Side-chain changes in an antibody Fv modelled against SdhE

The starting design is an antibody Fv set against SdhE, an FAD assembly factor from Betaproteobacteria, with loops from both chains lying over a patch of helix and loop. The structures here are computed, as is every outcome drawn from them, and nothing has been measured.

Target sequence: MTAYDPIELKRIRWRSRRGLLELDLVLEKFFAGPFDQLAPAQIDAYRRLLDLPDTDFLDVVNGKADLDDSELMAIVAILRSL

Starting design: VH: QVQLQESGPGLVKPSETLSLTCTVSGFSVSGYINHWVRQAPGKGLEWLGVIFVTGSTDYNTPFTSRLTISVDTSKNQFSLKLSSVTAADTAVYYCARAERRAFDHWGQGTLVTVSS VL: EIVLTQSPDFQSVTPKEKVTITCRASQSVENDLHWYQQKPDQSPKLLIKHASTLQSGIPSRFSGSGSGTDFTLTINSLEAEDAATYYCQQYDDLPQTFGQGTKLEIK

Numbering runs sequentially along each chain. Antibody residues carry VH or VL, and all others belong to the target.

On the VH side, VH Ile33 in CDR-H1 rests against Arg17 and Gly19. In CDR-H2, VH Phe52 covers Trp14 and Arg17, while VH Val53 and VH Thr54 extend the contact toward Asp24 and Glu28. On the VL side, VL Tyr91 and VL Leu94 in CDR-L3 also meet Trp14, and the acidic VL Glu30, VL Asp92 and VL Asp93 form salt bridges along a basic stretch made of Lys10, Arg11 and Arg15. Each mutant is compared with its parent, the best design up to that point.

Changing VL glutamate 30 to arginine in CDR-L1, together with VL leucine 94 to serine in CDR-L3, gives a large predicted gain. The glutamate pairs with Arg11 and Arg15 but sits near Glu8; the arginine gives up those bridges and lies near the like-charged Arg15. The serine keeps the leucine's backbone hydrogen bond to Lys10 and its contact with Trp14, which framework residue VH Trp47 now also reaches. These contacts do not readily explain so large a gain, and neither change can be credited alone. Both go into the new parent.

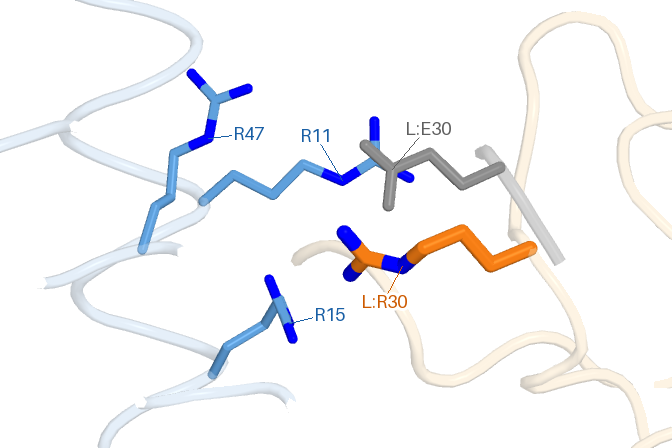
VL glutamate 30 to arginine, with the old side chain gray, the new one orange, and target Arg11, Arg15 and Arg47 blue. The close-ups each come from a single predicted structure, whose polar contacts are dashed; the text goes by what most predictions agree on, which may be fewer bonds.

With VL arginine 30 to tyrosine, the mutant comes out behind in the prediction. The like-charge pairing with Arg15 disappears, but the ring only grazes Arg11 and Arg47. Apparently the arginine offers something that outweighs the repulsion, and it stays.

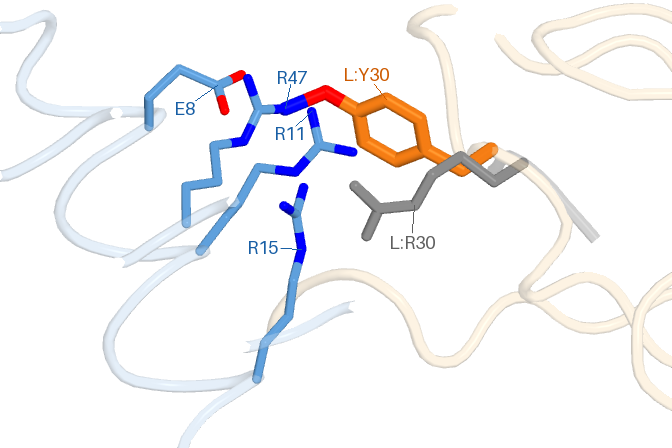
VL arginine 30 to tyrosine, beside target Glu8, Arg11, Arg15 and Arg47.

Taking VH phenylalanine 52 to glutamine in CDR-H2 leaves computed binding about level. Glutamine still lies against Arg17, although both this position and VH Trp47 lose touch with Trp14. An aromatic ring seems dispensable here, but with no advantage to the change, the parent is kept.

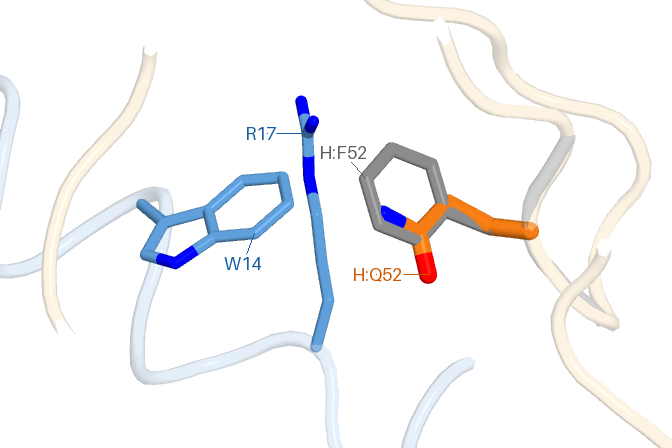
VH phenylalanine 52 to glutamine, with target Trp14 and Arg17.

A CDR-L3 mutant combines VL tyrosine 91 to serine with VL serine 94 to valine, and predicted affinity falls. VL Ser91 keeps the backbone hydrogen bond to Trp14 but lacks the ring's packing, while the valine adds contact with Lys10. VH Arg101 moves against Trp14 and VH Trp47 leaves it. Losing the ring is a plausible cause, though this pair cannot separate the effects. Neither change is retained.

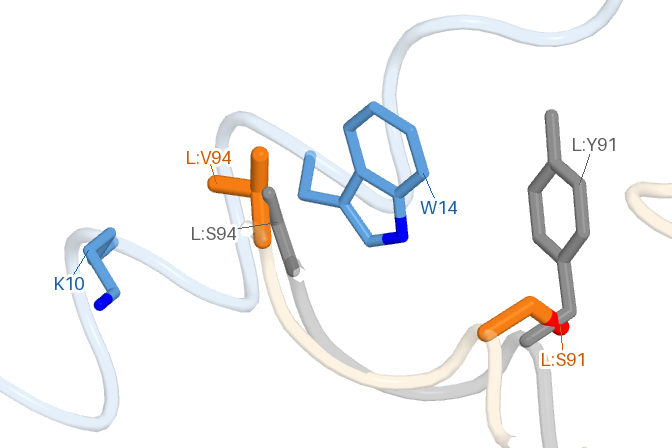
VL tyrosine 91 to serine and VL serine 94 to valine, near target Lys10 and Trp14.

Computed binding goes down on changing VH isoleucine 33 to leucine in CDR-H1. Leucine touches Arg17 as well as the Gly19 that isoleucine meets. Across the interface, however, Arg11 loses its backbone hydrogen bond with VL Ser28 and trades a salt bridge with VL Asp92 for one with VL Asp93. The different branching may nudge how the whole Fv sits.

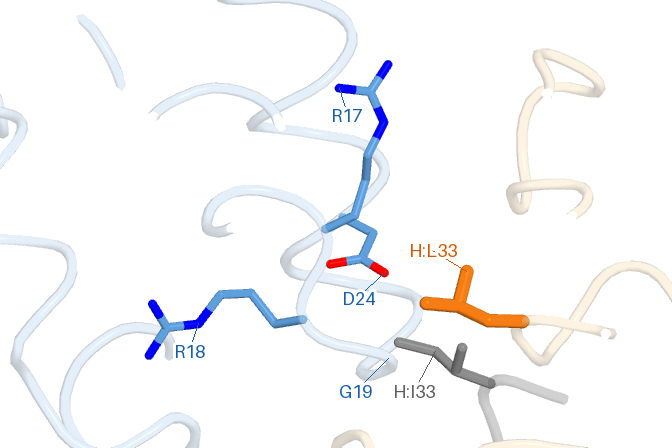
VH isoleucine 33 to leucine, among target Arg17, Arg18, Gly19 and Asp24.

The mutant carrying VL arginine 30 to tryptophan is predicted to bind far worse. The indole lies against Arg15 and Arg47, ordinarily good partners for an aromatic ring, and the charge repulsion is gone, so the local contacts do not account for the loss. Together with the tyrosine result, it suggests that this position prefers a flexible, positive side chain to a bulky ring.

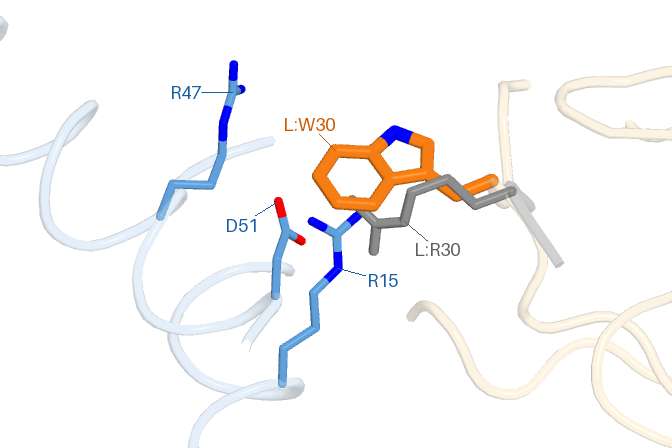
VL arginine 30 to tryptophan, with target Arg15, Arg47 and Asp51.

Changing VH phenylalanine 52 to glutamate brings a large predicted loss. The carboxylate forms a salt bridge with Arg17, and VH Arg100 gains one with Asp54. But the ring's contact with Trp14 goes, VH Val53 comes away from Gly19 and Asp24, and VH Thr54 also leaves Asp24. Since the similarly sized glutamine is tolerated, the charge is the likely problem, perhaps because this loop must lie beside the acidic Asp24 and Glu28.

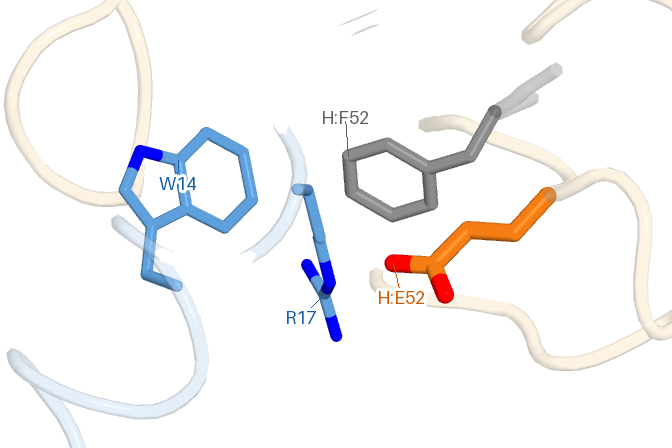
VH phenylalanine 52 to glutamate, alongside target Trp14 and Arg17.

VL proline 95 to glycine, in CDR-L3, comes out far behind in the prediction. Proline only brushes Lys10, and glycine makes no lasting contact, but the neighbouring VL Ser94 loses its backbone hydrogen bond to Lys10. A new hydrogen bond from VH Ser56 to Glu28 evidently does not compensate. The proline probably holds the loop in shape, which a flexible glycine would do poorly.

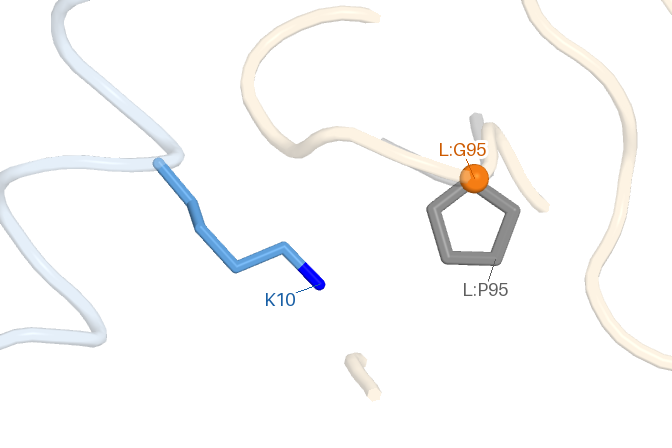
VL proline 95 to glycine, next to target Lys10.

Predicted affinity falls sharply with VL aspartate 92 to threonine in the same loop. Aspartate forms salt bridges with Arg11 and Arg15, whereas threonine merely rests against Arg11. Farther off, VH Thr54 loses its hold on Asp24 and Glu28. A small neutral side chain seems to offer too little in return for the lost charge pairing.

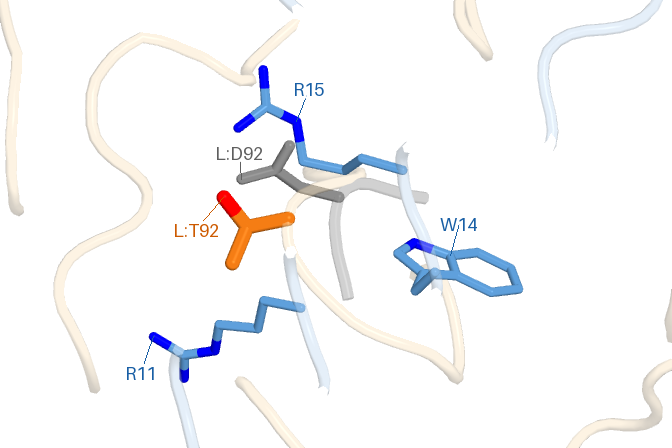
VL aspartate 92 to threonine, with target Arg11, Trp14 and Arg15.

Changing VL tyrosine 91 to valine gives a predicted loss. As with serine, the backbone hydrogen bond to Trp14 survives and the side-chain packing does not. VH Arg101 again moves onto Trp14, this time also bonding to the target backbone there and at Arg17. Because the change is made alone, it is firmer evidence that the tyrosine ring matters.

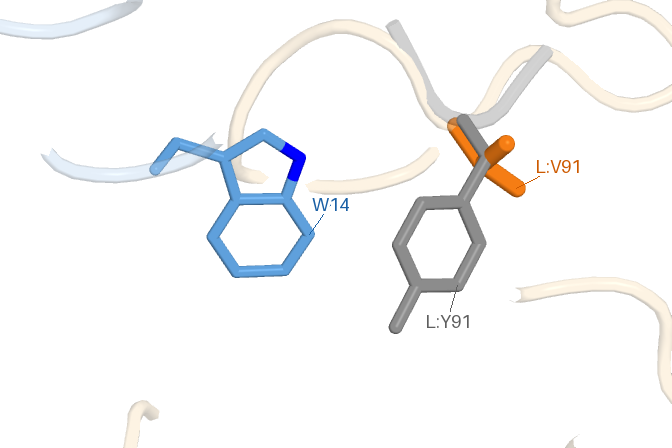
VL tyrosine 91 to valine, beside target Trp14.

With VL glutamine 96 to isoleucine in CDR-L3, computed binding goes up. Glutamine hardly reaches Trp14, while isoleucine sits against it. Better nonpolar cover for the indole is the likely benefit, enough to outweigh the loss of the bridge between VL Asp92 and Arg15. This mutant becomes the parent.

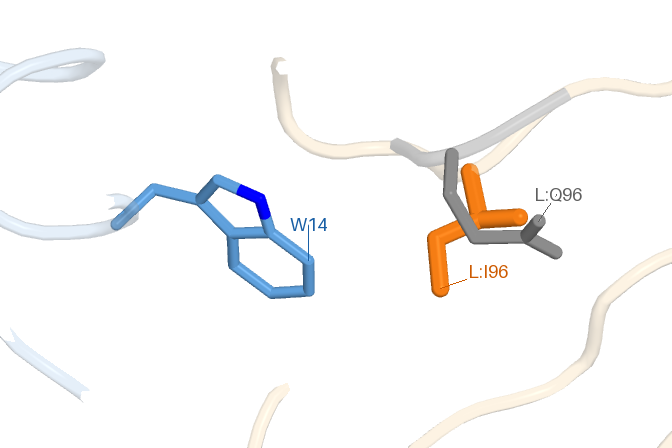
VL glutamine 96 to isoleucine, with target Trp14.

VH valine 50 to glutamine, in CDR-H2, comes out ahead in the prediction. Both side chains contact Trp14, but the Fv shifts on the target. VH Phe52 leaves Trp14 for Asp24 and Glu28, VH Val53 leaves Gly19 and Asp24, and VH Arg100 in CDR-H3 gains a main-chain hydrogen bond with the backbone of Gly19. The gain may owe more to this new seating than to any contact of the glutamine itself. The change is carried forward.

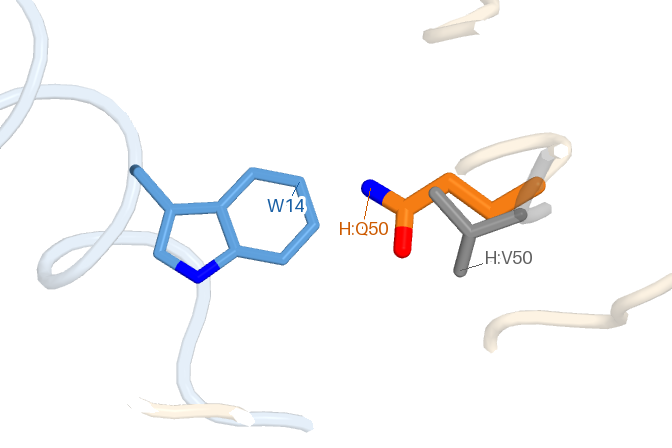
VH valine 50 to glutamine, near target Trp14.

On this parent, VL aspartate 92 to tryptophan leaves predicted affinity essentially unchanged. Tryptophan replaces the salt bridge to Arg15 with packing, keeps the backbone hydrogen bond there and adds one to Trp14. VL Asp93 takes over the bridge. That compensation may be why tryptophan is tolerated where threonine is not, although their parents differ. The aspartate stays.

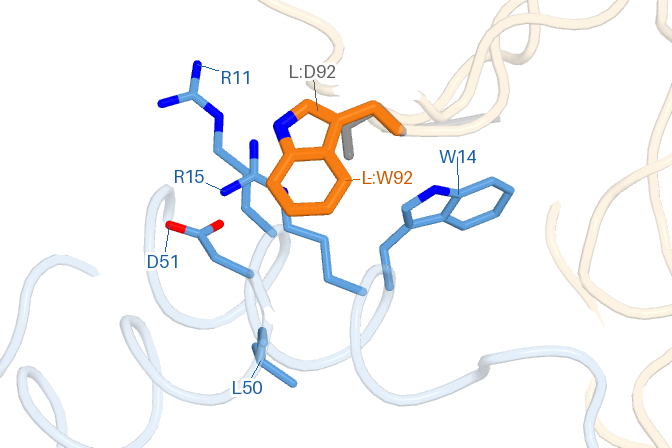
VL aspartate 92 to tryptophan, among target Arg11, Trp14, Arg15, Leu50 and Asp51.

The mutant with VL serine 94 to arginine is predicted to bind about as well as the parent. Either residue lies against Trp14, and losing the contact of VH Asp58 with Trp14 and the bridge from VH Arg100 to Asp54 has no evident net cost. The position seems permissive about size, and serine is kept.

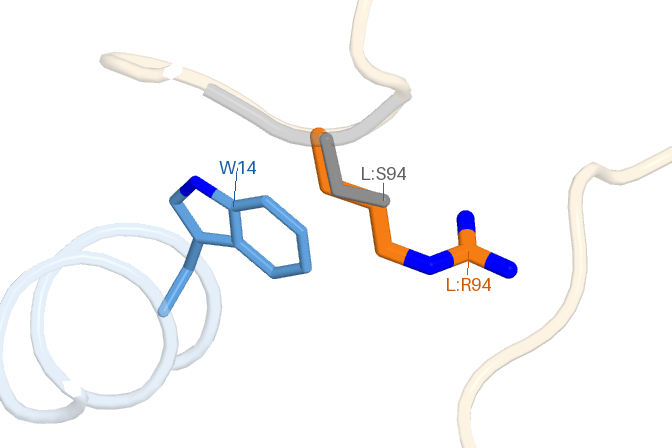
VL serine 94 to arginine, alongside target Trp14.

Pairing VH phenylalanine 52 to isoleucine with VH arginine 101 to histidine, in CDR-H3, sends computed binding steeply down. Isoleucine holds on to Glu28 but loses Arg17 and Asp24. Histidine still meets Arg18 and bonds to the target backbone but, shorter and mostly neutral, lacks the salt bridge to Asp54. VH Ile33 also leaves Gly19. Either change could be responsible, and neither is adopted.

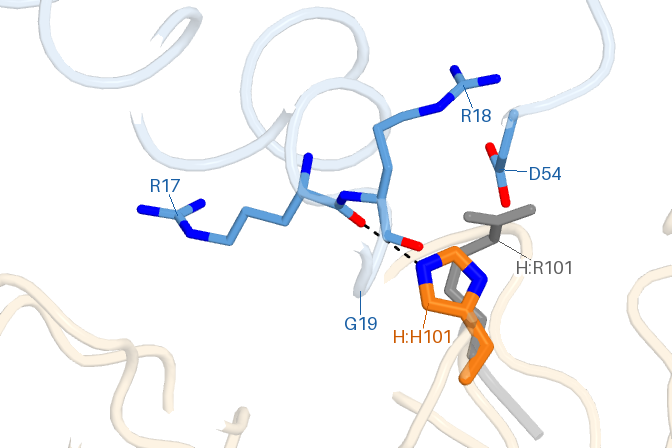
VH arginine 101 to histidine, with target Arg17, Arg18, Gly19 and Asp54.

The best design of the series carries VL Arg30, VL Ser94, VL Ile96 and VH Gln50. It is predicted to bind far better than the start, and its interface is modelled with confidence.

Final design: VH: QVQLQESGPGLVKPSETLSLTCTVSGFSVSGYINHWVRQAPGKGLEWLGQIFVTGSTDYNTPFTSRLTISVDTSKNQFSLKLSSVTAADTAVYYCARAERRAFDHWGQGTLVTVSS VL: EIVLTQSPDFQSVTPKEKVTITCRASQSVRNDLHWYQQKPDQSPKLLIKHASTLQSGIPSRFSGSGSGTDFTLTINSLEAEDAATYYCQQYDDSPITFGQGTKLEIK

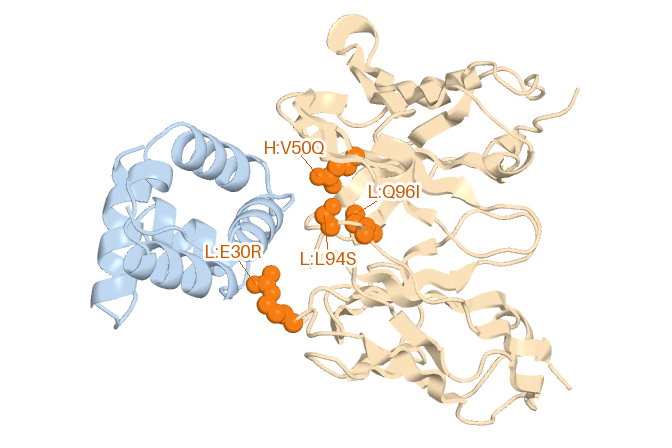
The final complex, with the target pale blue, the Fv pale orange, and side chains that differ from the start as orange spheres.

The predictions favor a binder that surrounds Trp14, with an aromatic ring at VL 91 and a nonpolar side chain at VL 96, supported by VH Trp47 and VH Gln50. Around that core they favor arginine at VL 30, which in the final model bridges to Asp51 and bonds to the backbone of Leu50, and a residue at VL 92 that engages Arg15 through charge or broad packing. VH Arg100 and VH Arg101 pair with Asp54 and hold the backbone at Arg18 and Gly19, though neither is tested alone. VH 52 suits phenylalanine or, at least before the shift in seating, glutamine, and VL 94 accepts serine or arginine.

The predictions disfavor aromatic rings at VL 30, small side chains at VL 91, threonine at VL 92 and negative charge at VH 52. They also favor keeping VH Ile33 and VL Pro95, which touch the target only modestly but appear to help position the rest of the interface.